Scientist: A tryptophan stands out on a helix at this site, near a stretch of exposed strand. The target is emfourin, a protealysin inhibitor from Microbacterium agarici.

Its sequence is: MTPEHSVPLEQDSSPRSIVVERSGGVAGVRRSWRAELDERPEGARLRTLIETVDWARGLRVGEAGADGFRYRIRCLTSSQTCVLEAQLAESELTTTWRELIERVRESDSA

The starting minibinder is: SEEEIRRIARESAYTAYRIIKRQGKKNLQVRVSEGLDLEGFKGLTIDEPEFIADVSKDEDGYLDIKVREKEPQ

How should I read the comparisons?

Colleague: The structures and effects on binding all come from prediction, so treat them as plausible guesses that have not been measured. Each variant is compared with the baseline, the best design up to that point.

Scientist: What does E50→R do? That binder loop residue has no stable contact with the target.

Colleague: Predicted binding is essentially unchanged. The arginine only grazes the target's E4, probably too fleetingly for the opposite charges to matter.

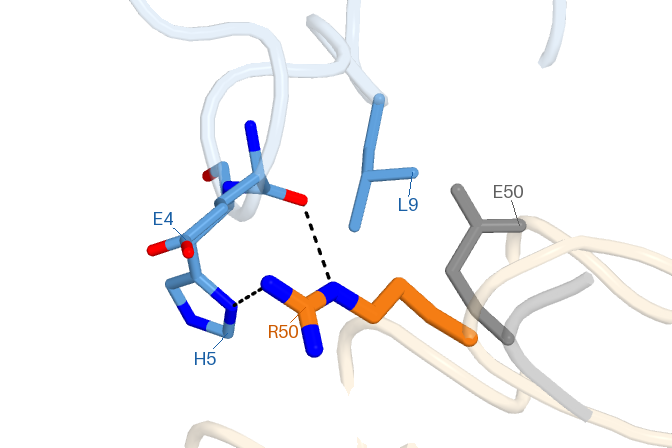
Binder change E50→R near target E4, H5 and L9, with the old side chain gray, the new one orange and target residues blue. Throughout, dashed lines are the polar contacts of just the one model drawn; the text goes by what most predictions agree on, which may be fewer bonds.

Scientist: And R7→L, in the binder's first helix? The arginine brushes the target's S79 and T81.

Colleague: It is predicted to be harmless, with no gain. Leucine makes no lasting contact, suggesting this position contributes little. Elsewhere, binder E34 trades its salt bridge with target R74 for a hydrogen bond to the backbone of target C82.

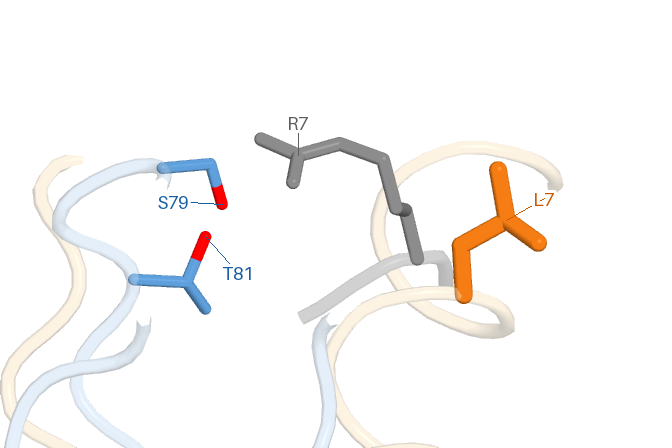
Binder change R7→L beside target S79 and T81.

Scientist: E11, on the same helix, lightly touches the target's S13, T77, S79, T81 and V83. What about E11→N?

Colleague: Predicted affinity holds about level. Asparagine settles against target S13, but exchanging the acid for a small, neutral polar group apparently offers little.

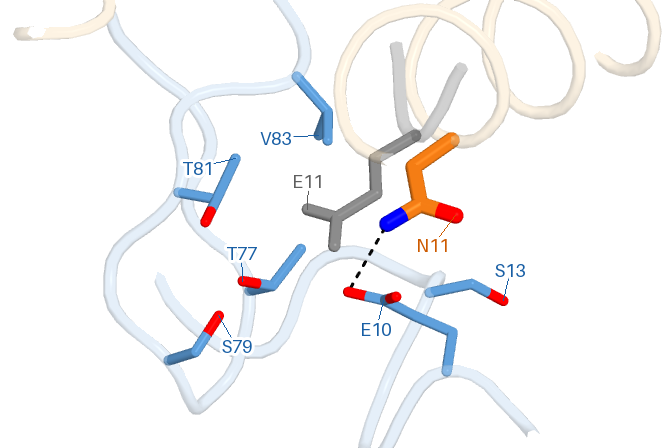
Binder change E11→N among target E10, S13, T77, S79, T81 and V83.

Scientist: Suppose S12→L comes with R31→F. The helix serine rests on target V83 and hydrogen-bonds to its backbone, while the strand arginine lies against target L59.

Colleague: Predicted affinity falls sharply, and the binder has no reliable placement. Leucine cannot make the serine's side-chain hydrogen bond and may crowd the target's strand, but the phenylalanine could also be responsible.

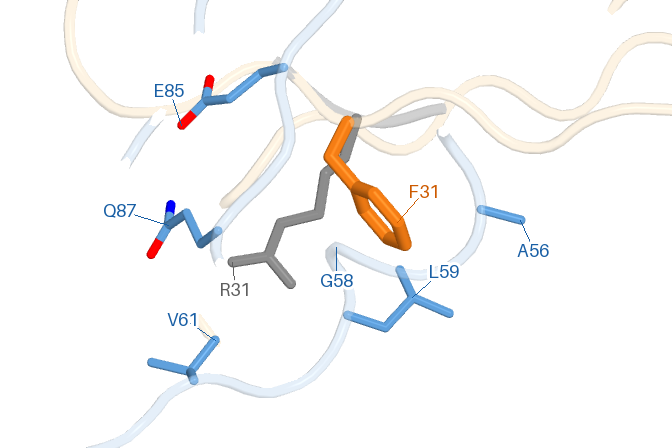
Binder change R31→F, laid onto the earlier design's pose, with target A56, G58, L59, V61, E85 and Q87.

Scientist: How about Y14→F? This helix tyrosine leans on the target's P8 and L9.

Colleague: Predicted binding stays much the same, although phenylalanine keeps neither contact. That patch near the target's N-terminus seems to supply little grip.

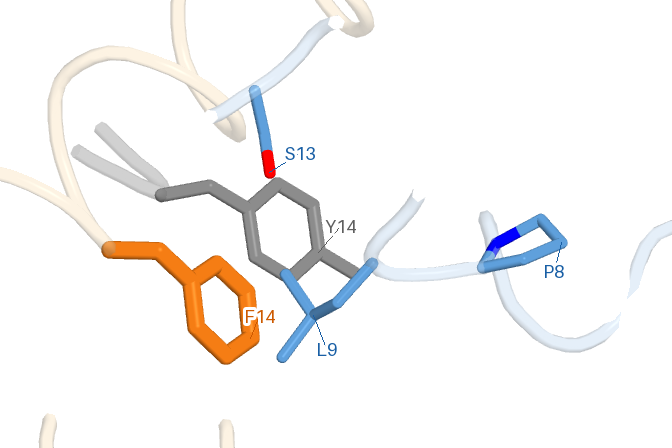
Binder change Y14→F near target P8, L9 and S13.

Scientist: Take T15→L with Q23→N, both in the helix. The threonine hydrogen-bonds to the backbone of target S13 and sits against target P15, V83 and L84. The glutamine bonds to the backbone of target E51.

Colleague: The pair is predicted to be harmless but no better, so the starting design remains the baseline. Asparagine keeps the glutamine's bond. Leucine retains target P15 and L84 but gives up V83 and the bond to S13, and binder Y14 loses target L9. Added hydrophobic surface may offset those losses.

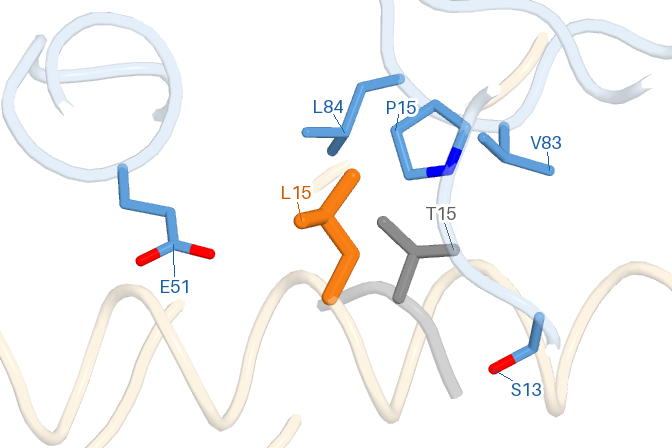
Binder change T15→L with target S13, P15, E51, V83 and L84.

Scientist: What if the lightly touching binder glutamate changes as E11→L?

Colleague: Predicted affinity rises, and this becomes the baseline. Leucine nestles against the target's L9, D12, S13 and T81. Since asparagine offered no gain here, losing the charge is probably not enough, and nonpolar packing is the likelier benefit.

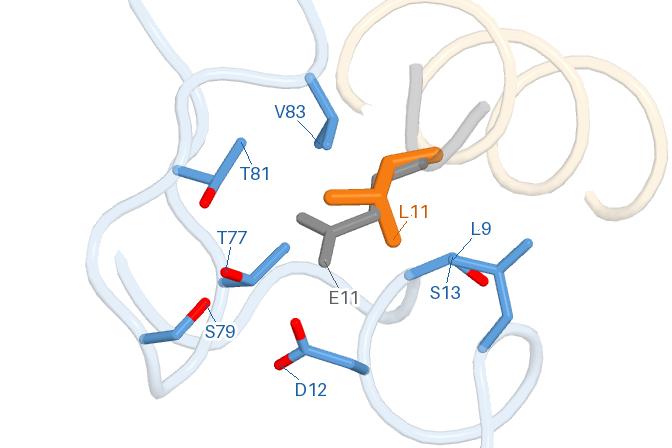
Binder change E11→L among target L9, D12, S13, T77, S79, T81 and V83.

Scientist: Consider Y14→A with R22→G in the helix. The tyrosine now rests on target E10, and the arginine lies along target E51, forming a salt bridge.

Colleague: Predicted binding is roughly unchanged, and the baseline stays. Neither replacement holds a contact, and binder V30 loses target L84. Both original side chains look dispensable here, perhaps because water competes well for exposed contacts such as that salt bridge.

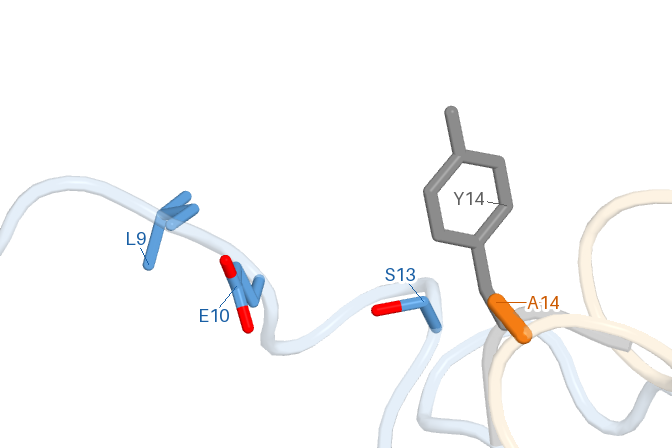
Binder change Y14→A near target L9, E10 and S13.

Scientist: What happens with I19→K and S33→Y? The helix isoleucine sits against target E51 and L84. The loop serine hydrogen-bonds to target E85 through both side chain and backbone.

Colleague: Together they are predicted to be very harmful, and no dependable binding pose emerges. Lysine may put a charge against the greasy target L84, while tyrosine may be too large for the serine's bonding geometry. Either could explain it.

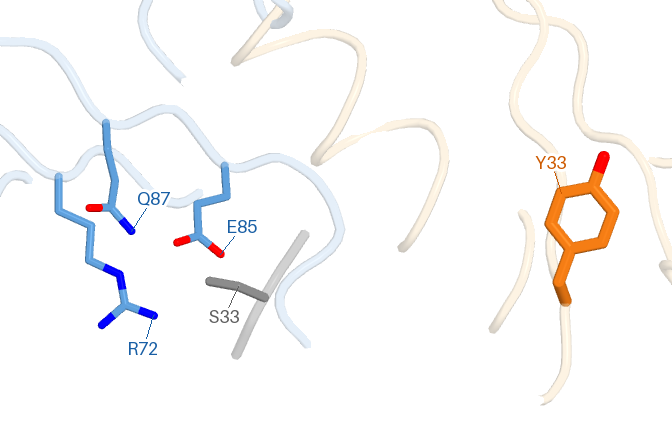
Binder change S33→Y, laid onto the earlier design's pose, with target R72, E85 and Q87.

Scientist: And I8→Q with E34→D? The helix isoleucine contacts target T81. The loop glutamate lies against target R74 and C82, with a salt bridge to R74.

Colleague: Predicted binding is improved, so both changes join the baseline. Glutamine keeps target T81 and adds a hydrogen bond to the C82 backbone. Aspartate keeps the glutamate's contacts and also pairs with target R72, perhaps because its shorter side chain places the charge between the arginines. The credit cannot be divided.

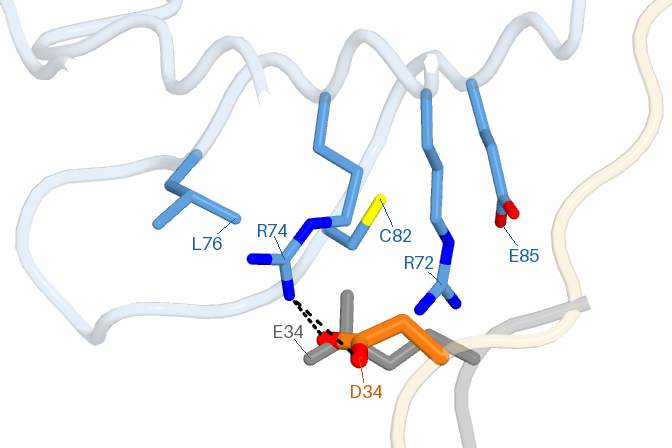
Binder change E34→D with target R72, R74, L76, C82 and E85.

Scientist: Now Q8→E with L11→Y. The glutamine has that T81 contact and C82 backbone bond, and the leucine rests on target D12, S13 and T81.

Colleague: Predicted affinity falls, so neither is kept. Glutamate still touches target T81 but loses the backbone bond, plausibly because it lacks the amide's hydrogen donor. Tyrosine meets target L9, S13 and T81 but leaves D12, and its bulk may contribute too.

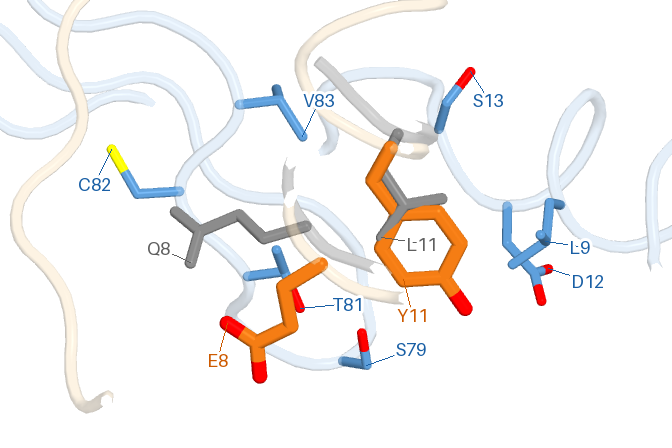
Binder changes L11→Y and Q8→E with target L9, D12, S13, S79, T81, C82 and V83.

Scientist: What about T15→N alone? The binder threonine still bonds to the target's S13 backbone and touches its P15, V83 and L84.

Colleague: That is predicted to be helpful, and it enters the baseline. Asparagine keeps the bond and the contacts with target V83 and L84, while target P15 drops away and binder Y14 loses target L9. The contacts don't explain the gain, though the amide may bond with better geometry.

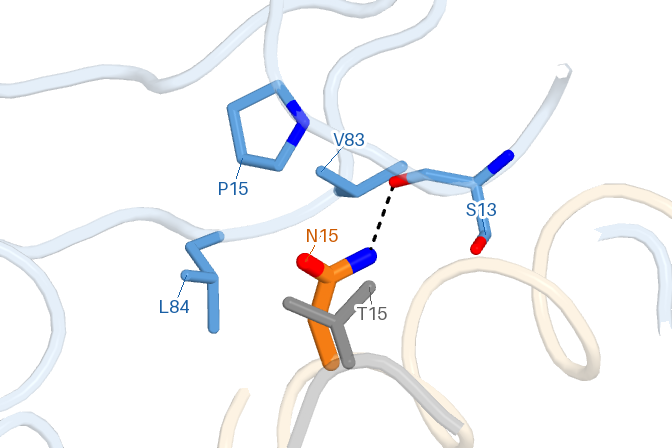
Binder change T15→N with target S13, P15, V83 and L84.

Scientist: R18, a turn further along the binder helix, hydrogen-bonds to target S13. How does R18→L fare?

Colleague: Predicted binding is greatly reduced. Leucine finds no stable partner, and binder V32 comes away from target V83 and L84. The arginine's long polar reach may help seat the whole binder.

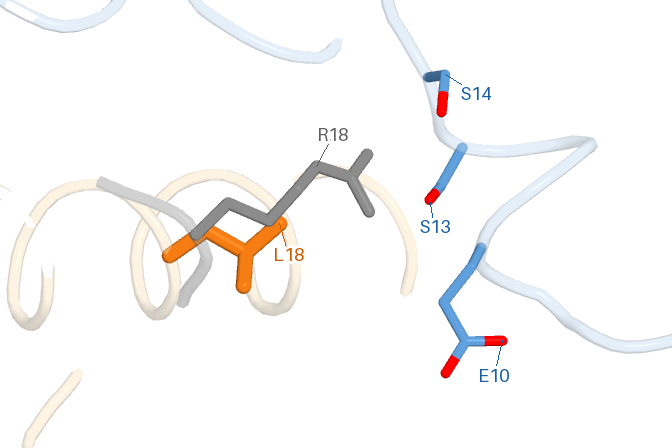
Binder change R18→L near target E10, S13 and S14.

Scientist: That binder strand valine lies against target C82, V83 and L84. What does V32→E do?

Colleague: Predicted affinity falls steeply, leaving no trustworthy pose. Burying a carboxylate against this largely nonpolar stretch probably costs too much lost hydration.

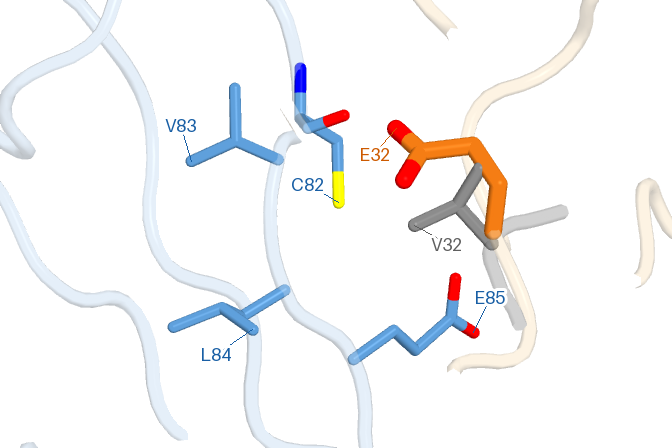
Binder change V32→E, laid onto the earlier design's pose, with target C82, V83, L84 and E85.

Scientist: And S12→R with R22→L? The binder serine still touches target V83 and bonds to its backbone, and the arginine rests on target E51.

Colleague: This variant is predicted to be severely harmful. Leucine keeps target E51. The new arginine touches target V83 but bonds to the C82 backbone instead, while binder Q8 loses its bond there and binder V32 loses target C82 and V83. Because glycine was tolerated at binder position 22, I suspect crowding at position 12, though no variant isolates it.

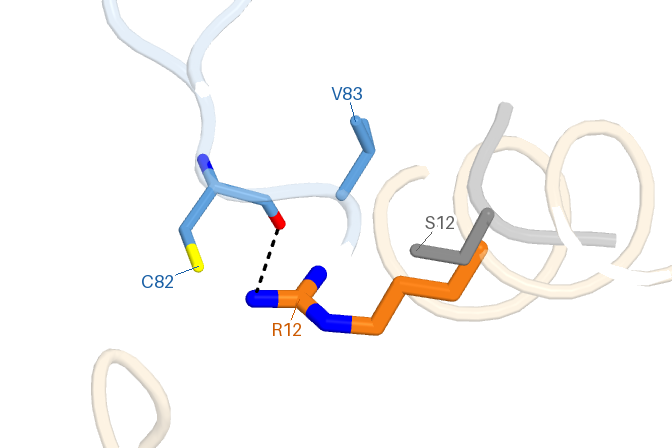
Binder change S12→R beside target C82 and V83.

Scientist: How about V32→I with E71→P? The valine covers target C82, V83 and L84, and the glutamate, in a binder loop, has no persistent target contact.

Colleague: Predicted affinity rises, and both are carried forward. Isoleucine lies on target C82 and V83, binder V30 picks up target L84, and proline stays clear of the target. A slightly larger nonpolar side chain may fill the interface better, but an effect of proline on the binder's own shape can't be excluded.

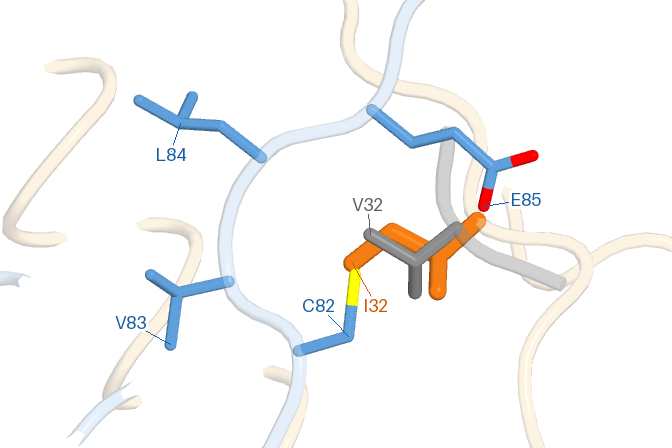
Binder change V32→I with target C82, V83, L84 and E85.

Scientist: Which design comes out best overall?

Colleague: That one, combining I8→Q, E11→L, T15→N, V32→I, E34→D and E71→P. Its predicted binding is greatly improved over the start, and its interface is modelled with confidence.

Its sequence is: SEEEIRRQARLSAYNAYRIIKRQGKKNLQVRISDGLDLEGFKGLTIDEPEFIADVSKDEDGYLDIKVREKPPQ

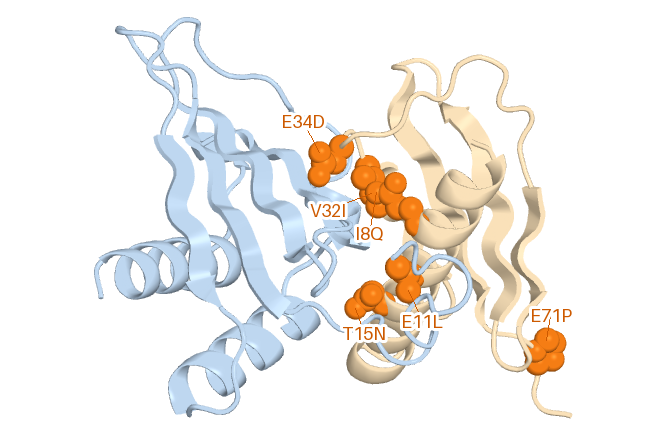
The whole final complex, with the target pale blue, the binder pale orange and side chains that differ from the start as orange spheres.

Scientist: So what does this target want from a binder?

Colleague: The predictions favor nonpolar cover and backbone hydrogen bonds along the target's T81 to E85. Binder Q8 and the small S12 bond to the backbone of target C82 and V83, while binder L11, I19, V30 and I32 supply the packing, with I19 reaching the target's tryptophan, W55. Polar side chains are favored near target S13, asparagine at binder position 15 and arginine at 18. Binder S33 bonds to target E85, and the short acid D34 meets target R72 and R74. Binder positions 7, 14, 22 and 50 appear more forgiving.

The clearest things to avoid are an acid at binder position 32 and leucine at 18. Paired changes also suggest caution with bulk at 12 or 33, aromatics at 11 or 31, an acid at 8 and lysine at 19.